The target was small ribosomal subunit protein bS16 from Sandaracinaceae.

Target sequence: MVKIRLARAGSKKRPFYHIVVTDKQNARDGRFIEQIGLYDPSKPDADARVDQDRMAYWVGVGAQVSPRVLKVSRAAAGAQAQA

Starting minibinder: DYVKERIREVLIEAFERNKDKLKRAKRRLKRYLKEGGGDDDEENRIFIRSIIRSILKRLFRKALRRLRKEFGEEGVGEEDIKEVFEALVDLVMR

Predicted complex (target, then binder):
């Protein structure tokens, strides 16, 4: 089962996240299939970088998406539409 | 008008093979947005629609390439494709 989720990066005092596509069988060692974005929680969600085309691909083949990733993605997409 | 009917037929066929999967994806995305604190139903719908459009566009890429080889690029009207495409996106979103 494939899932799009946040993967912790950065330091303890300044964490940020990669947005990654993982396979359930390969996730036990922190491995992932693909990185599709970056999310810095110290900045507005709208500033997140999310590759919507890659997200759509994985969703289209049945991948699950964590609720937090999806909300961040909505904020990022809305900011891009306003530009 | 044979070309327009052929375009419609090919795109609808590709859509029908994937319709249930697209509707499941739409329902799943809606649920996850609400779980993540997305309370604005209209904003959610707009975003979900954009994802569905992207998924459907990818599904049609192969079919459209085939149609363009059959009729040439000039023979496959962009307006005809857009009209069918948007109608199918609307169908998923209902």
């Amino acid at each position: 089962m494939v899932k799009i989720r946040l993967a912790r990066a950065g330091s303890k005092k300044r964490p940020f996240y990669h947005i990654v596509v993982t396979d359930k069988q390969n996730a036990r060692d922190g491995r992932f299939i693909e990185q599709i974005g970056l999310y810095d929680p110290s900045k507005p969600d709208a500033d997140a970088r999310v590759d919507q085309d890659r997200m759509a691909y994985w969703v289209g083949v049945g991948a699950q998406v964590s609720p937090r990733v999806l909300k961040v993605s909505r904020a990022a997409a809305g900011a891009q539409a306003q530009a | 008008d044979y070309v327009k009917e052929r375009i419609r037929e090919v795109l609808i066929e590709a859509f029908e093979r994937n319709k249930d999967k697209l509707k499941r994806a739409k329902r799943r995305l809606k649920r996850y947005l609400k779980e993540g604190g997305g309370d604005d139903d209209e904003e959610n719908r707009i975003f979900i629609r954009s994802i569905i459009r992207s998924i459907l566009k990818r599904l049609f890429r192969k079919a459209l390439r085939r149609l363009r080889k059959e009729f040439g690029e000039e023979g496959v009207g962009e307006e005809d494709i857009k009209e069918v495409f948007e109608a199918l996106v609307d169908l998923v979103m209902r």

All structures and binding effects were computed, and none was tested experimentally.

## R28L+S50L

The R28L+S50L variant was predicted to perform worse than the starting design. Binder R28 had only grazed the target, and leucine found no steady contact there. On the second helix, S50L exchanged a hydrogen bond to target Q52 for a slight touch on A77, probably a poor trade.

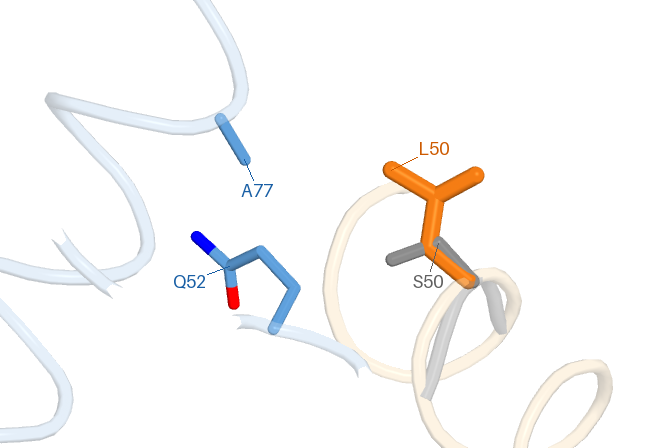
S50L beside target Q52 and A77, with the old side chain gray, the new one orange and target residues blue. Dashes in these pictures mark polar contacts in a single prediction; the text counts only contacts that most of the models share.

## R28Y+I51V

Given R28Y+I51V, the model expected diminished binding. Tyrosine packed on target Q64 and V65 and hydrogen-bonded to the V65 backbone, but binder Y32 lost its own contact with V65. The smaller V51 kept target A56 and lost Q52, as did the neighboring S50. These losses may have outweighed the new contacts.

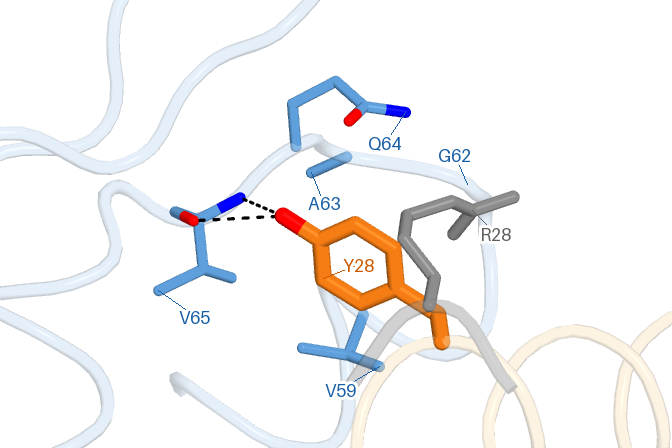
R28Y beside target V59 and G62 through V65.

## D40R+N44W+F47H

The predicted result for D40R+N44W+F47H was a large loss, with no reliable bound structure. Binder N44 had hydrogen-bonded to target R74, and F47 had covered L70, S73, R74 and A77. Disrupting both while adding a positive charge near R74 plausibly undermined this patch.

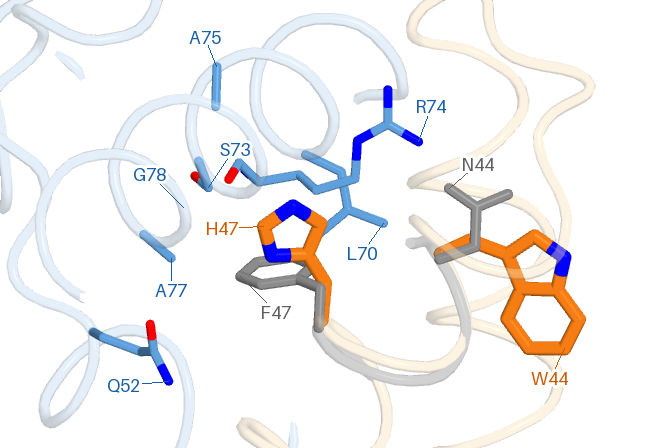
F47H and N44W, overlaid on the starting pose, near target L70, S73, R74 and A77.

## F47Y+I51L+R58F

With F47Y+I51L+R58F, the binder was predicted to outbind the starting design. Y47 kept the ring's packing and added hydrogen bonds to target Q52 and S73, while L51 lay against M55 and A56. F58 gave up a salt bridge to target D53, but packed on D53, A56 and Y57 and removed a positive charge near target R54. Any of these could have helped, and all were carried forward as the current lead.

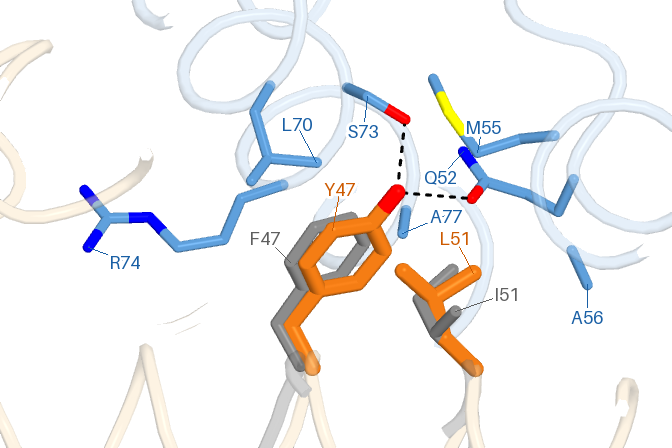
F47Y and I51L among target Q52, M55, A56, L70 and S73.

## G38L+E43A+I55Q

The G38L+E43A+I55Q variant performed worse than the current lead in the model. L38 gained packing on target K71 and R74, but A43 lost the salt bridge to R74 and most of its contact there. Q55 hydrogen-bonded to the target's A56 backbone but no longer packed on V59. The reduced contact with R74 and V59 was a plausible cost.

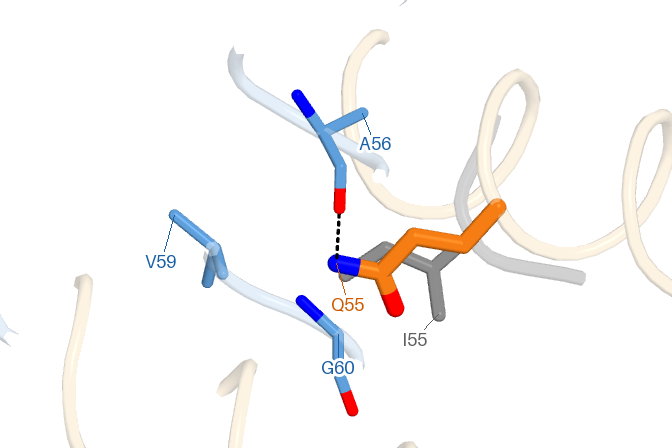
I55Q beside target A56, V59 and G60.

## A25F+G38L+R53G

Given A25F+G38L+R53G, the model expected improved binding, and this became the current lead. Alanine had scarcely reached target V59, whereas F25 covered A56, V59 and G60, whose small or nonpolar side chains suit a ring. Loop residue L38 packed on target L70, K71 and R74. Binder position 53 had no steady contact either way. The added nonpolar coverage probably outweighed packing lost by binder L29 and L33.

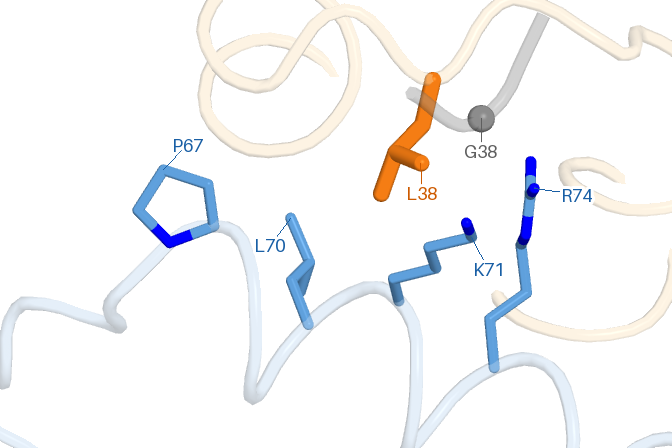
G38L beside target P67, L70, K71 and R74.

## N44D+I46T+K57N

The prediction for N44D+I46T+K57N was a large loss, even though D44 turned a hydrogen bond with target R74 into a salt bridge. T46 lost a marginal touch on target G78, and N57 lost the salt bridge to D53. Binder S54 also stopped packing on D53, so a weaker hold on that residue may have contributed.

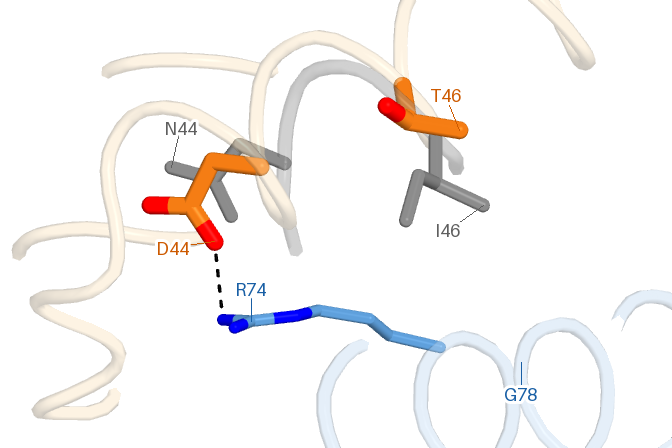
N44D and I46T near target R74 and G78.

## S54G+F58N

With S54G+F58N, the binder was expected to fall far short of the current lead. Glycine removed the serine's hydrogen bond and packing with target D53, and may have destabilized the binder's helix. N58 still packed on target Y57, though with less nonpolar surface to offer.

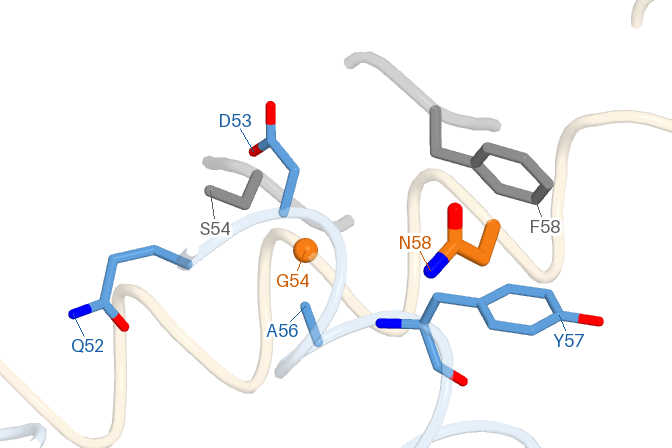
S54G and F58N near target Q52, D53, A56 and Y57.

## L38I+Y47R+L51R

The L38I+Y47R+L51R variant was predicted to perform far worse than the current lead, and its placement was uncertain. Y47 had packed around target L70 and R74, and L51 on Q52 and A56. Burying arginines there, one beside the positive R74, was probably costly. The effect of L38I could not be separated.

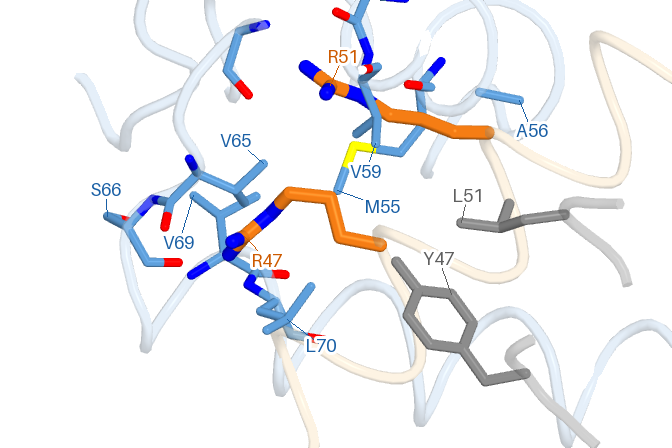
Y47R and L51R, overlaid on the lead's pose, near target M55, A56, V59 and L70.

## Y32M+S54A

Given Y32M+S54A, the model expected weaker binding. Methionine packed on target V59, V65 and L70 but could not replace the tyrosine's hydrogen bond to the A63 backbone. A54 still packed on target D53, without a hydrogen bond. Binder R28 gained bonds to the G62 and A63 backbone, which apparently did not compensate.

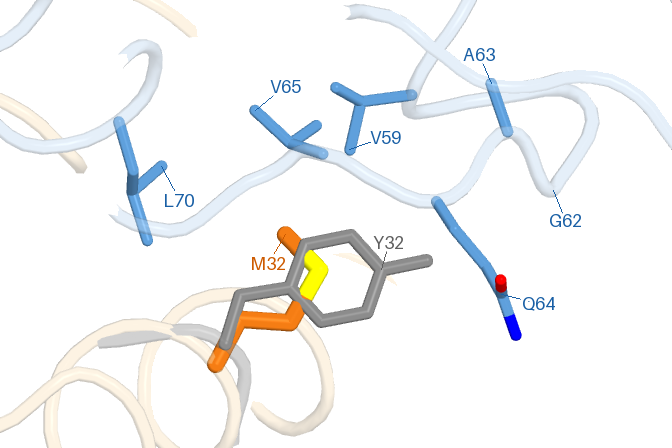
Y32M beside target V59, A63, V65 and L70.

## Y32V+L51Q

The modeled result for Y32V+L51Q was a large loss. Valine reached only target L70, giving up the tyrosine's contacts along A63, Q64 and V65. Q51 hydrogen-bonded to target Q52 and the A56 backbone, but these bonds may not have repaid the cost of burying a polar group in place of leucine.

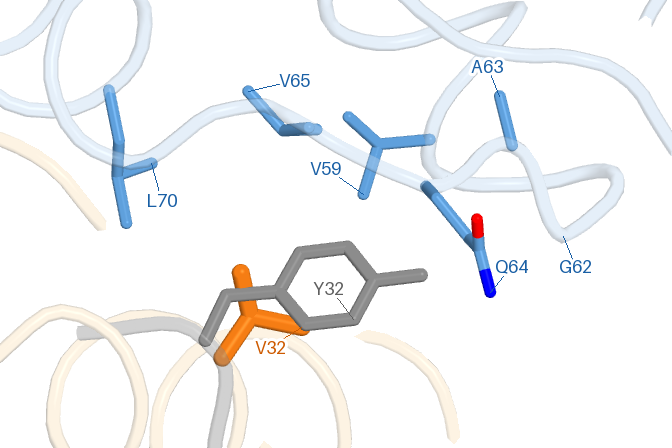
Y32V beside target A63 through V65 and L70.

## F25K+Y32M

With F25K+Y32M, the binder was predicted to trail the current lead by a wide margin. K25 packed on target G60 and hydrogen-bonded to its backbone, but left A56 and V59. This time M32 only brushed the target. Removing both rings probably left the first helix with too little packing.

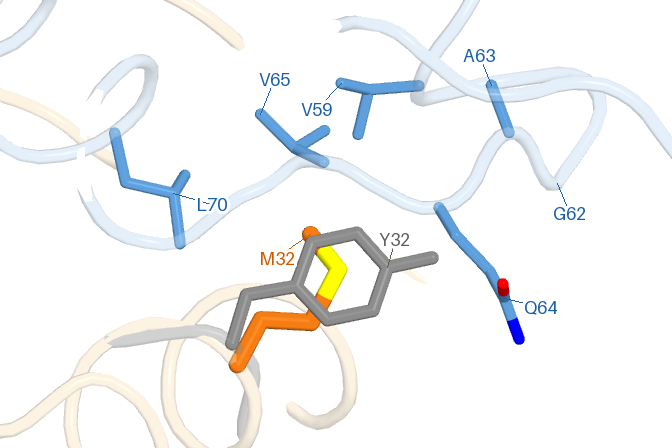
Y32M near target V59, A63, V65 and L70.

## E43D+Y47T

The E43D+Y47T variant performed far worse than the current lead in the model, which could not place it reliably. Aspartate kept the charge but shortened the side chain that had packed on target R74. Threonine was probably too small to span L70, S73, R74 and A77 as the tyrosine had.

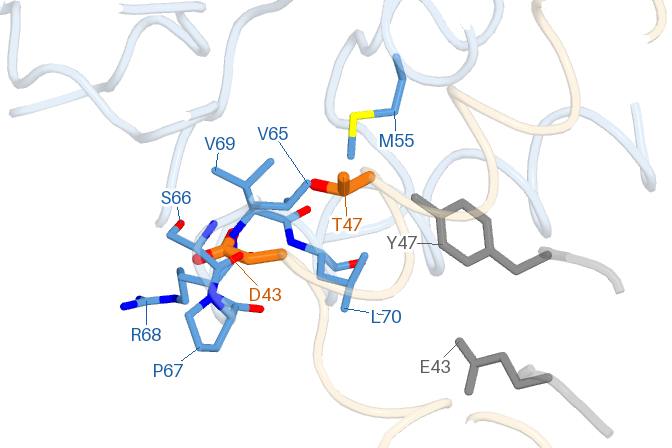
Y47T and E43D, overlaid on the lead's pose, with target M55 and V65 through L70.

## L38V+Y47R

Given L38V+Y47R, the model expected greatly diminished binding and found no dependable pose. Valine shortened the side chain that had reached target L70, K71 and R74. Binder L51 was intact this time, strengthening the suspicion that arginine was unsuitable at 47, although position 38 had again changed alongside it.

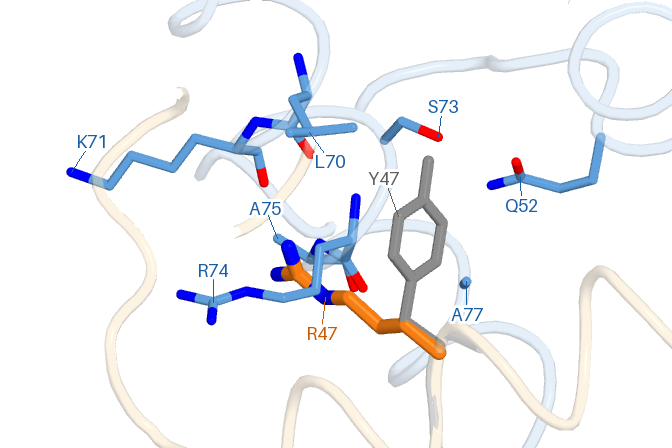
Y47R, overlaid on the lead's pose, near target L70, S73, R74 and A77.

## R28Y+I46M+K57N

The prediction for R28Y+I46M+K57N was a large loss, without a well-defined complex. In the lead, R28 packed on target V59 and G62 and hydrogen-bonded to the V59 backbone, K57 paired with D53, and I46 was peripheral. R28Y and K57N had each appeared in an earlier weaker variant, but neither was isolated.

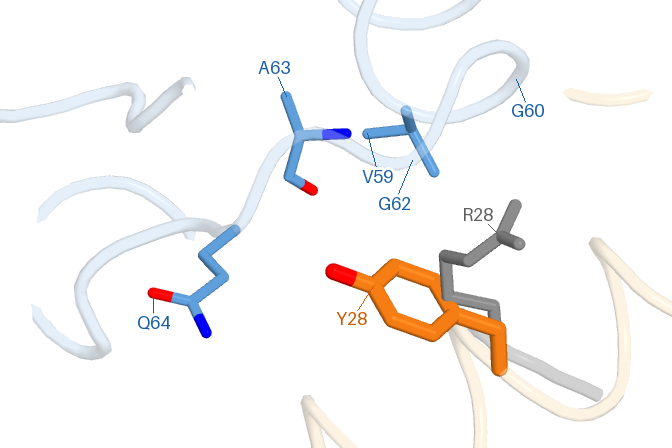
R28Y, overlaid on the lead's pose, near target V59, G60, G62 and A63.

## E43Q+I55F

With E43Q+I55F, the binder was predicted to outbind the current lead, and both changes were kept. Q43 still packed on target R74, with a hydrogen bond replacing the salt bridge, so a negative charge appeared dispensable there. F55 extended the isoleucine's packing from target A56 to G60, and binder L51 regained contact with M55. The broader packing may have explained the gain.

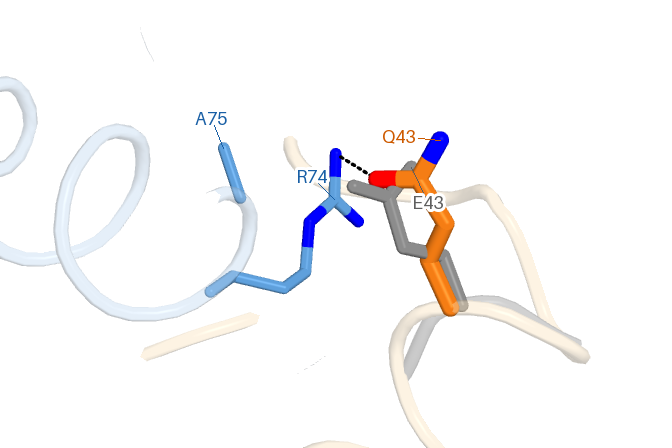
E43Q beside target R74 and A75.

## Final design

The best design combined A25F+G38L+E43Q+F47Y+I51L+R53G+I55F+R58F. It had a confidently modeled interface and was predicted to bind far better than the start.

Final sequence: DYVKERIREVLIEAFERNKDKLKRFKRRLKRYLKEGGLDDDEQNRIYIRSLIGSFLKFLFRKALRRLRKEFGEEGVGEEDIKEVFEALVDLVMR

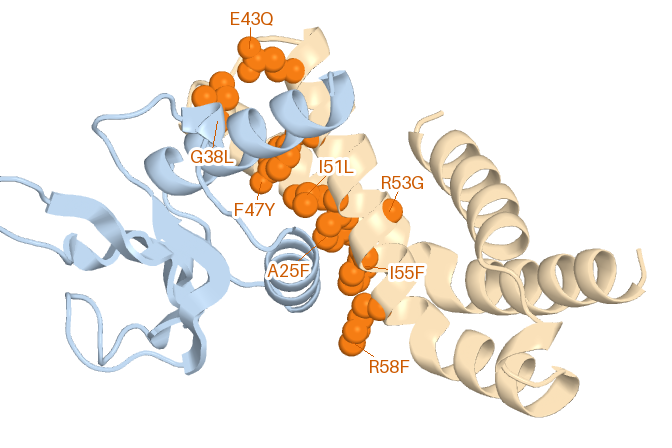
The final complex, with the target pale blue, the binder pale orange and changed side chains as orange spheres.

## What the target wanted

Because changes came in groups, preferences at single positions remained inferences. The predictions favored broad aromatic and nonpolar packing. Binder F25 and F55 covered the target's A56 and G60, L51 met Q52 and M55, F58 lay on Y57, and L38 reached L70, K71 and R74. Tyrosines combined packing with hydrogen bonding, at 47 against the patch around target S73 and at 32 along the A63 to V65 loop.

The favored polar contacts surrounded that core: binder Q43 and N44 on target R74, S54 and K57 on D53, and R28 on the V59 backbone. The predictions argued against replacing either tyrosine with a nonaromatic residue, placing charged or polar side chains at 25, 51 or 55, and giving up the contacts with target D53. An extra hydrogen bond or salt bridge repeatedly failed to rescue variants that had lost packing.